# Reading a minibinder interface on a DUF3168 protein

A histidine sits at the start of a helix in our target, a DUF3168 domain-containing protein, offering a partner both its ring and its backbone. Nearby runs a strand, and together they form the site for a 73-residue minibinder. Every structure and binding effect described here comes from computation rather than measurement.

Target sequence: MTDLAGELRAVLLTRLRECEAFSKGVAGAIADQERDEYPFAWVAVTQSVERPELLATVHVWVREGHAAAVQLVQAAQAALSDAPSIKNASIASWSLSHSEFRYDNDHEAQHGIARFLAEFVDCPDSGSTPDQPS

Starting binder: MKTSEELKKEILEYVENAEKNGEWDNIPGLFEIFDDSNSVSVTISYGKDPDVLILDFYFDDGSELRVIFRKLQ

That histidine is target H66. The binder's second helix lies against it and against target A67, V70, Q71 and Q74, while the binder's first strand pairs with the target backbone at S97, S99 and F101. Each round makes substitutions in the template, meaning the best binder so far.

## Round 1

With F to Y at position 34, engagement with the target likely fades sharply. Binder F34, in the second helix, rests against target H66 and makes a backbone hydrogen bond to it. Tyrosine adds only a hydroxyl, yet the variant has no reliable predicted placement. Perhaps that polar tip finds neither room nor a partner. The template keeps F34.

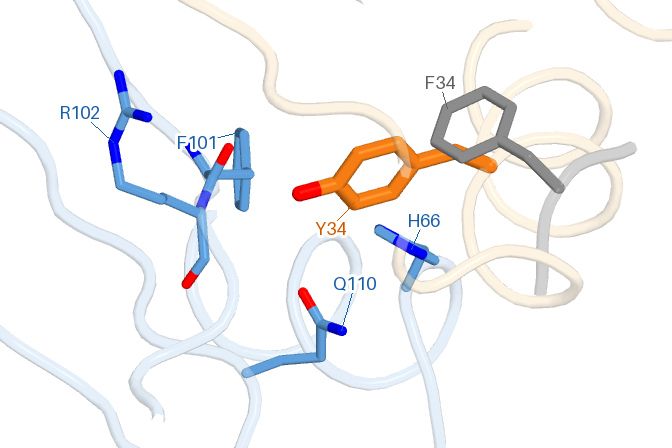
F to Y at position 34, overlaid on the earlier pose, with the old side chain gray, the new one orange, and target H66, F101, R102 and Q110 blue. Dashes in these pictures mark polar contacts in a single prediction; the text counts only contacts that most of the models share.

## Round 2

This round tries F to Y at position 31, F to I at position 34 and V to T at position 40; modelled binding drops steeply. Binder F31 nestles among target H66, A67, V70 and F101, F34 meets target H66, and loop residue V40 only grazes the site. The variant's position is uncertain, and this round cannot separate the three effects. Nothing carries forward.

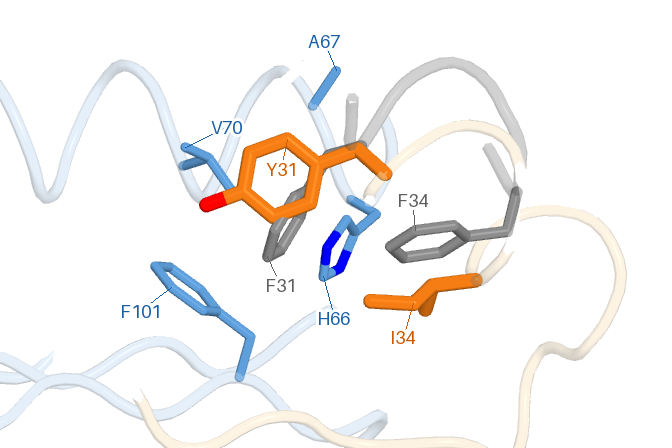
F to Y at position 31 and F to I at position 34, beside target H66, A67, V70 and F101.

## Round 3

Consider P to V at position 28. It leaves predicted binding about the same. In the second helix, proline touches target V70, Q71 and Q74, whereas valine keeps only Q71. Binder F34 also loses its hydrogen bond, but binder E32 and D35 gain contact with target A67 and G65, respectively. These shifts may offset one another. P28 stays.

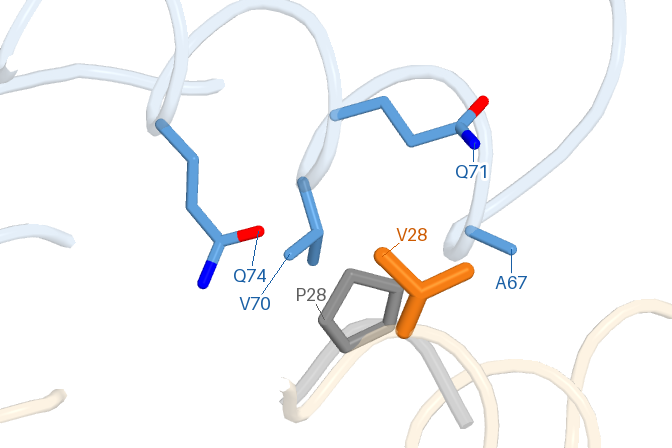
P to V at position 28, with target A67, V70, Q71 and Q74.

## Round 4

The variant with P to K at position 28, D to P at position 35 and V to P at position 40 is predicted to bind far less tightly than the template. No dependable complex emerges. Binder D35 normally hydrogen-bonds to the backbone of target H66 and A67, which a proline side chain cannot do. Two prolines might also distort the loop, and lysine brings charge toward target V70. Any of these could contribute, and none is kept.

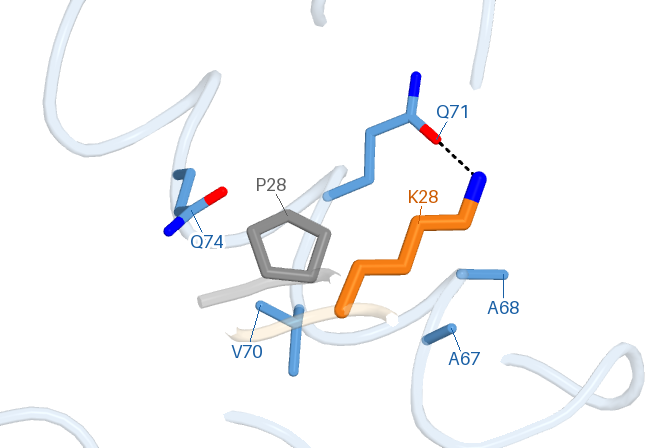
P to K at position 28, near target A67, V70, Q71 and Q74.

## Round 5

Following S to D at position 45, the binder is expected to hold the target about as tightly as the template does. Either residue at this first-strand position only brushes target S97 and H98, which may explain why the added charge matters little. New contacts from binder D35 to target G65 and binder Y46 to target S99 bring no clear benefit. S45 remains.

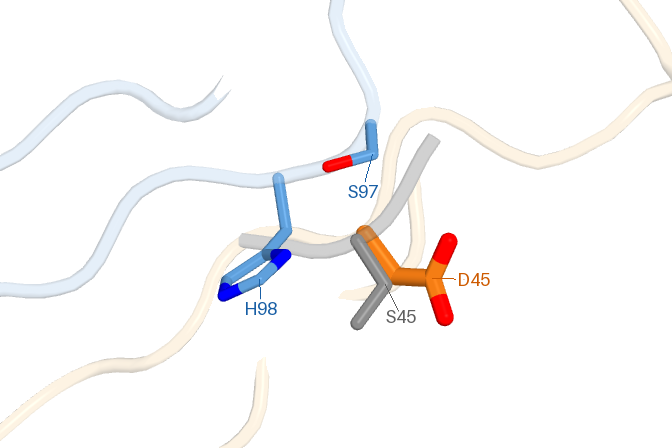
S to D at position 45, alongside target S97 and H98.

## Round 6

With E to R at position 32, S to Y at position 37 and V to M at position 42, engagement likely weakens. Binder R32 now leans on target A67, and Y37 preserves a backbone hydrogen bond to target H66. Binder M42 keeps its strand pairing and adds contact with target H66 and F101, while binder T43 loses target E100. Extra contact evidently need not mean a better fit. The template is unchanged.

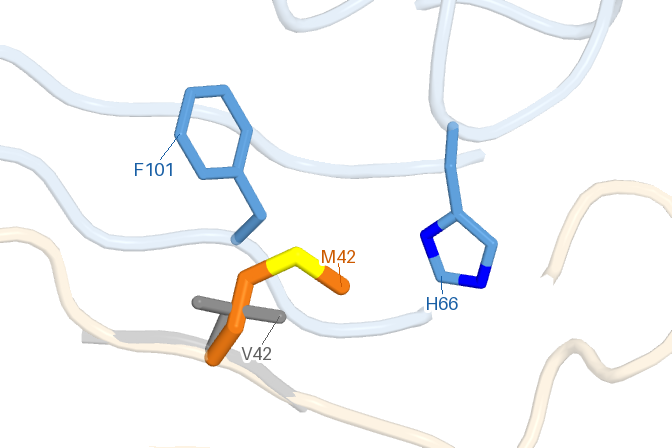
V to M at position 42, with target H66 and F101.

## Round 7

This round tries F to Y at position 31 alone; computed binding falls sharply. The phenylalanine is surrounded by target H66, A67, V70 and F101, and the tyrosine variant cannot be placed with confidence. A hydroxyl probably suits this largely nonpolar hollow poorly. This substitution could by itself account for round 2, and F31 stays.

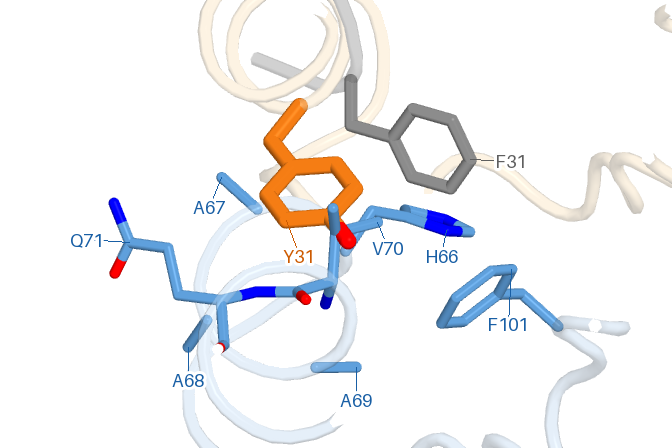
F to Y at position 31, overlaid on the earlier pose among target residues including H66, A67, V70 and F101.

## Round 8

Consider W to F at position 24. It makes no appreciable difference to predicted binding. Neither aromatic residue touches the target consistently from this binder loop, so ring size here seems to matter little to the interface. The template retains W24.

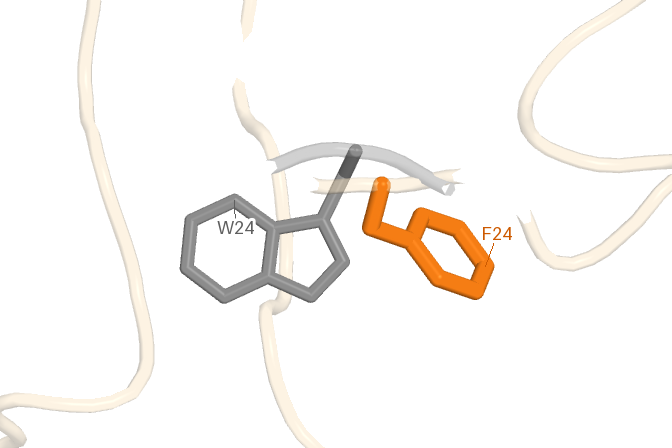
W to F at position 24, with no target residue near enough to draw.

## Round 9

The variant with I to K at position 44 is predicted to bind much less tightly than the template. Binder I44 pairs its backbone with target S99 and lays its side chain against target F101. With lysine, no convincing arrangement appears, plausibly because a charged group is costly to shield from water beside an aromatic ring. I44 stays.

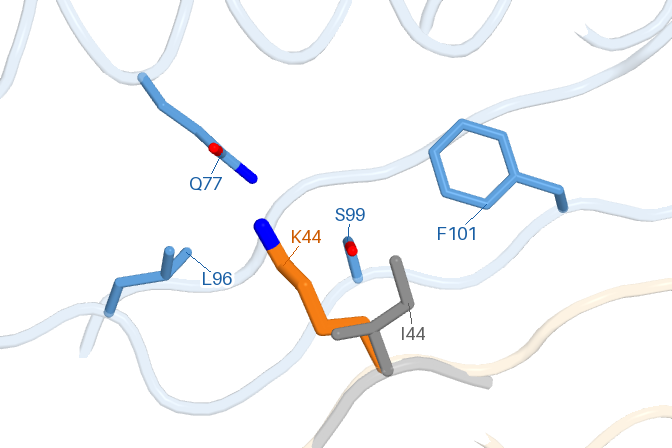
I to K at position 44, overlaid on the earlier pose near target Q77, L96, S99 and F101.

## Round 10

Following E to I at position 32, D to Y at position 35 and Y to T at position 46, the binder is expected to grip far more weakly. Its placement becomes unreliable. Binder E32 is peripheral, but D35 bonds to the target helix backbone, and Y46 spreads over target L96, S97 and H98. Losing the carboxylate or the broad ring could be costly, though neither effect is isolated. All three substitutions are dropped.

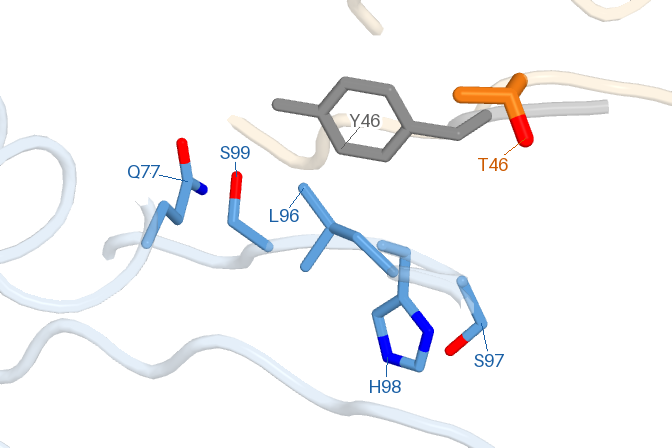
Y to T at position 46, overlaid on the earlier pose beside target Q77 and L96 through S99.

## Round 11

With I to Q at position 44, engagement likely fades greatly. Glutamine keeps the backbone bond to target S99 but loses contact with target F101. Along the same strand, binder T43 leaves target E100, and binder Y46 loses both its packing and its backbone bond with target S97. Together with round 9, this suggests that a nonpolar side chain here helps seat the whole strand. The template stands.

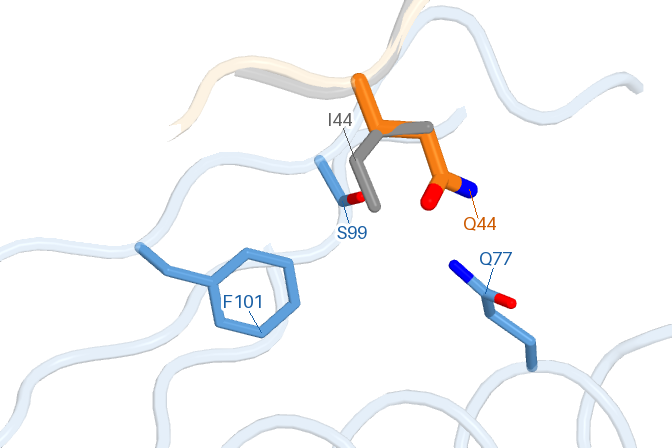
I to Q at position 44, with target Q77, S99 and F101.

## Round 12

This round tries S to Y at position 37 alone; modelled binding rises. Both residues make a backbone hydrogen bond to target H66, and the ring gains no contact of its own. Neighbouring binder N38, however, adds a backbone hydrogen bond to target Q110, so the loop may settle more favorably. Y37 enters the template. Its success alone suggests that the loss in round 6 involves its companion substitutions.

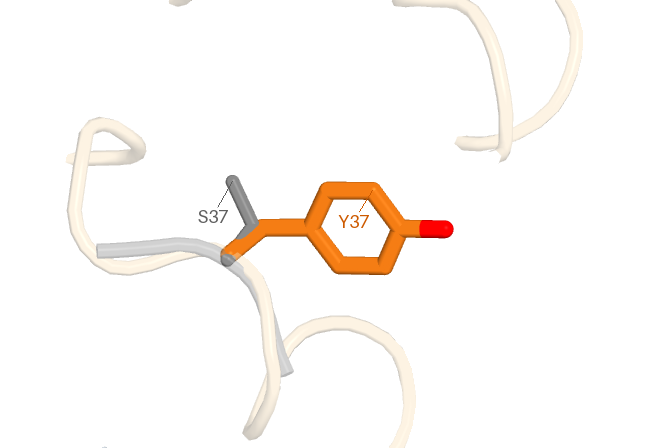
S to Y at position 37, with no target residue close enough to show.

## Round 13

Consider P to L at position 28, F to A at position 34 and I to A at position 44. Together they badly hurt predicted binding, leaving no trustworthy bound structure. The alanines remove most of the side chains that meet target H66 and F101, while leucine changes the surface facing the target helix. Lost nonpolar contact is a reasonable but unproven explanation. None is adopted.

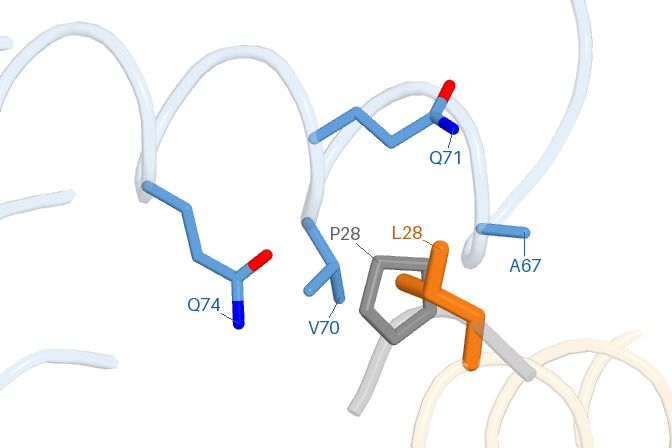
P to L at position 28, facing target A67, V70, Q71 and Q74.

## Round 14

The variant with F to I at position 34, G to P at position 47 and F to M at position 69 is predicted to bind more tightly than the template. Binder I34 preserves both the packing and the backbone bond with target H66. Positions 47, in a loop, and 69, in the third strand, make no lasting target contact before or after. Binder Y37 loses its bond to target H66, and binder Y46 stops resting on target S97. These contacts do not explain the gain, and all three substitutions carry forward together.

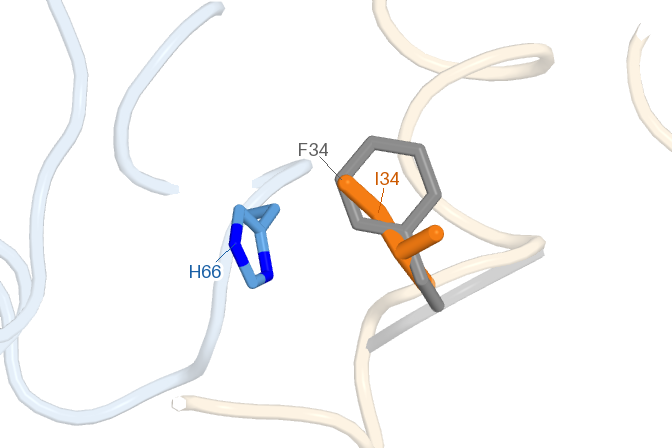
F to I at position 34, next to target H66.

## Round 15

Following N to S at position 38, the binder is expected to bind less tightly than the template. Both loop residues touch target Y103 and make a backbone hydrogen bond to target Q110, so the contacts leave the loss unexplained. The shorter serine may cover the target's ring less well. N38 remains.

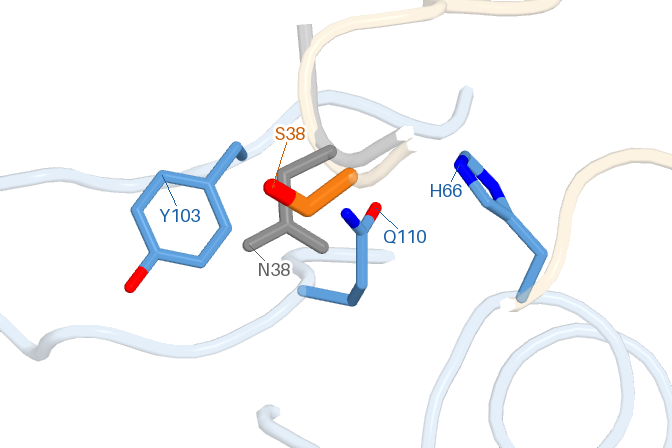
N to S at position 38, with target H66, Y103 and Q110.

## Round 16

With I to L at position 27, engagement likely intensifies. From the second helix, isoleucine only skims target V70 and Q74, whereas leucine settles against both. The two are isomers, but leucine branches farther from the backbone, which may put its bulk within better reach. Although binder I44 loses contact with target F101, L27 joins the template.

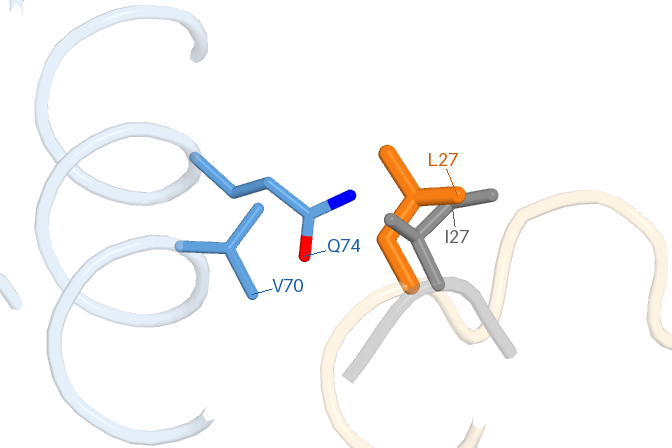
I to L at position 27, beside target V70 and Q74.

## Round 17

This round tries D to F at position 35; computed binding drops heavily. Phenylalanine lies against target G65 and H66 but gives up the hydrogen bonds to the backbone of target H66 and A67. A helix's first turn exposes backbone NH groups, and aspartate probably caps them in a way no phenyl ring can. Binder L27 also loses target V70 and Q74, and binder F31 loses target A67. A regained backbone bond between binder Y46 and target S97 does not compensate, so D35 stays.

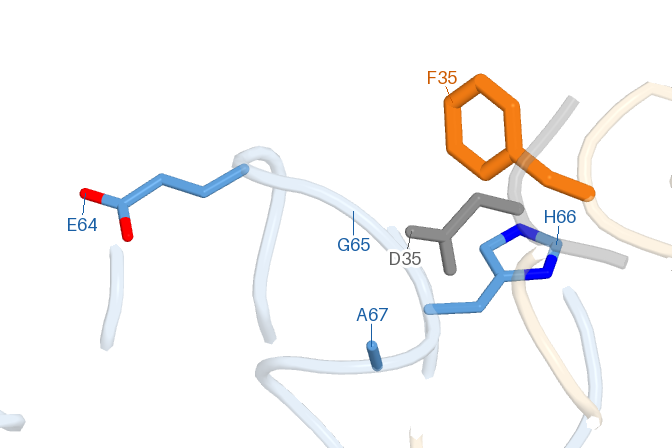
D to F at position 35, near target E64, G65, H66 and A67.

## The resulting design

The best design is the template from round 16, carrying L27, I34, Y37, P47 and M69. It is predicted to bind far better than the starting binder, and its interface is modelled with confidence.

Final sequence: MKTSEELKKEILEYVENAEKNGEWDNLPGLFEIIDDYNSVSVTISYPKDPDVLILDFYFDDGSELRVIMRKLQ

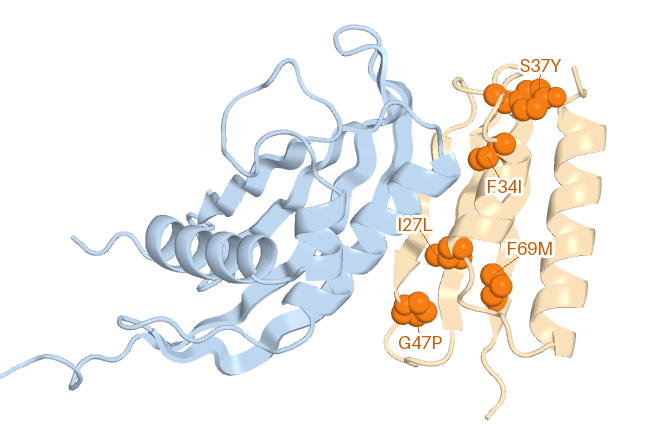
The whole final complex, with the target pale blue, the binder pale orange and the substituted side chains as orange spheres.

## What this target wants

Against the target helix, the predictions favor well-shaped nonpolar side chains: leucine at binder position 27 reaching target V70 and Q74, phenylalanine at 31 between that helix and target F101, and isoleucine or phenylalanine at 34 against target H66. In the following loop, they favor aspartate at 35 to bond with the target helix backbone, tyrosine at 37, and asparagine over serine at 38 beside target Y103.

Along the strand, the favored design pairs the backbones of binder V42 and I44 with target F101 and S99. Binder Y46 covers target L96 and H98 and hydrogen-bonds to target Q77 and S99, though its contribution is never tested alone.

The predictions argue against tyrosine at binder positions 31 and 34, a charged or polar residue at 44, and an aromatic ring in place of the aspartate at 35.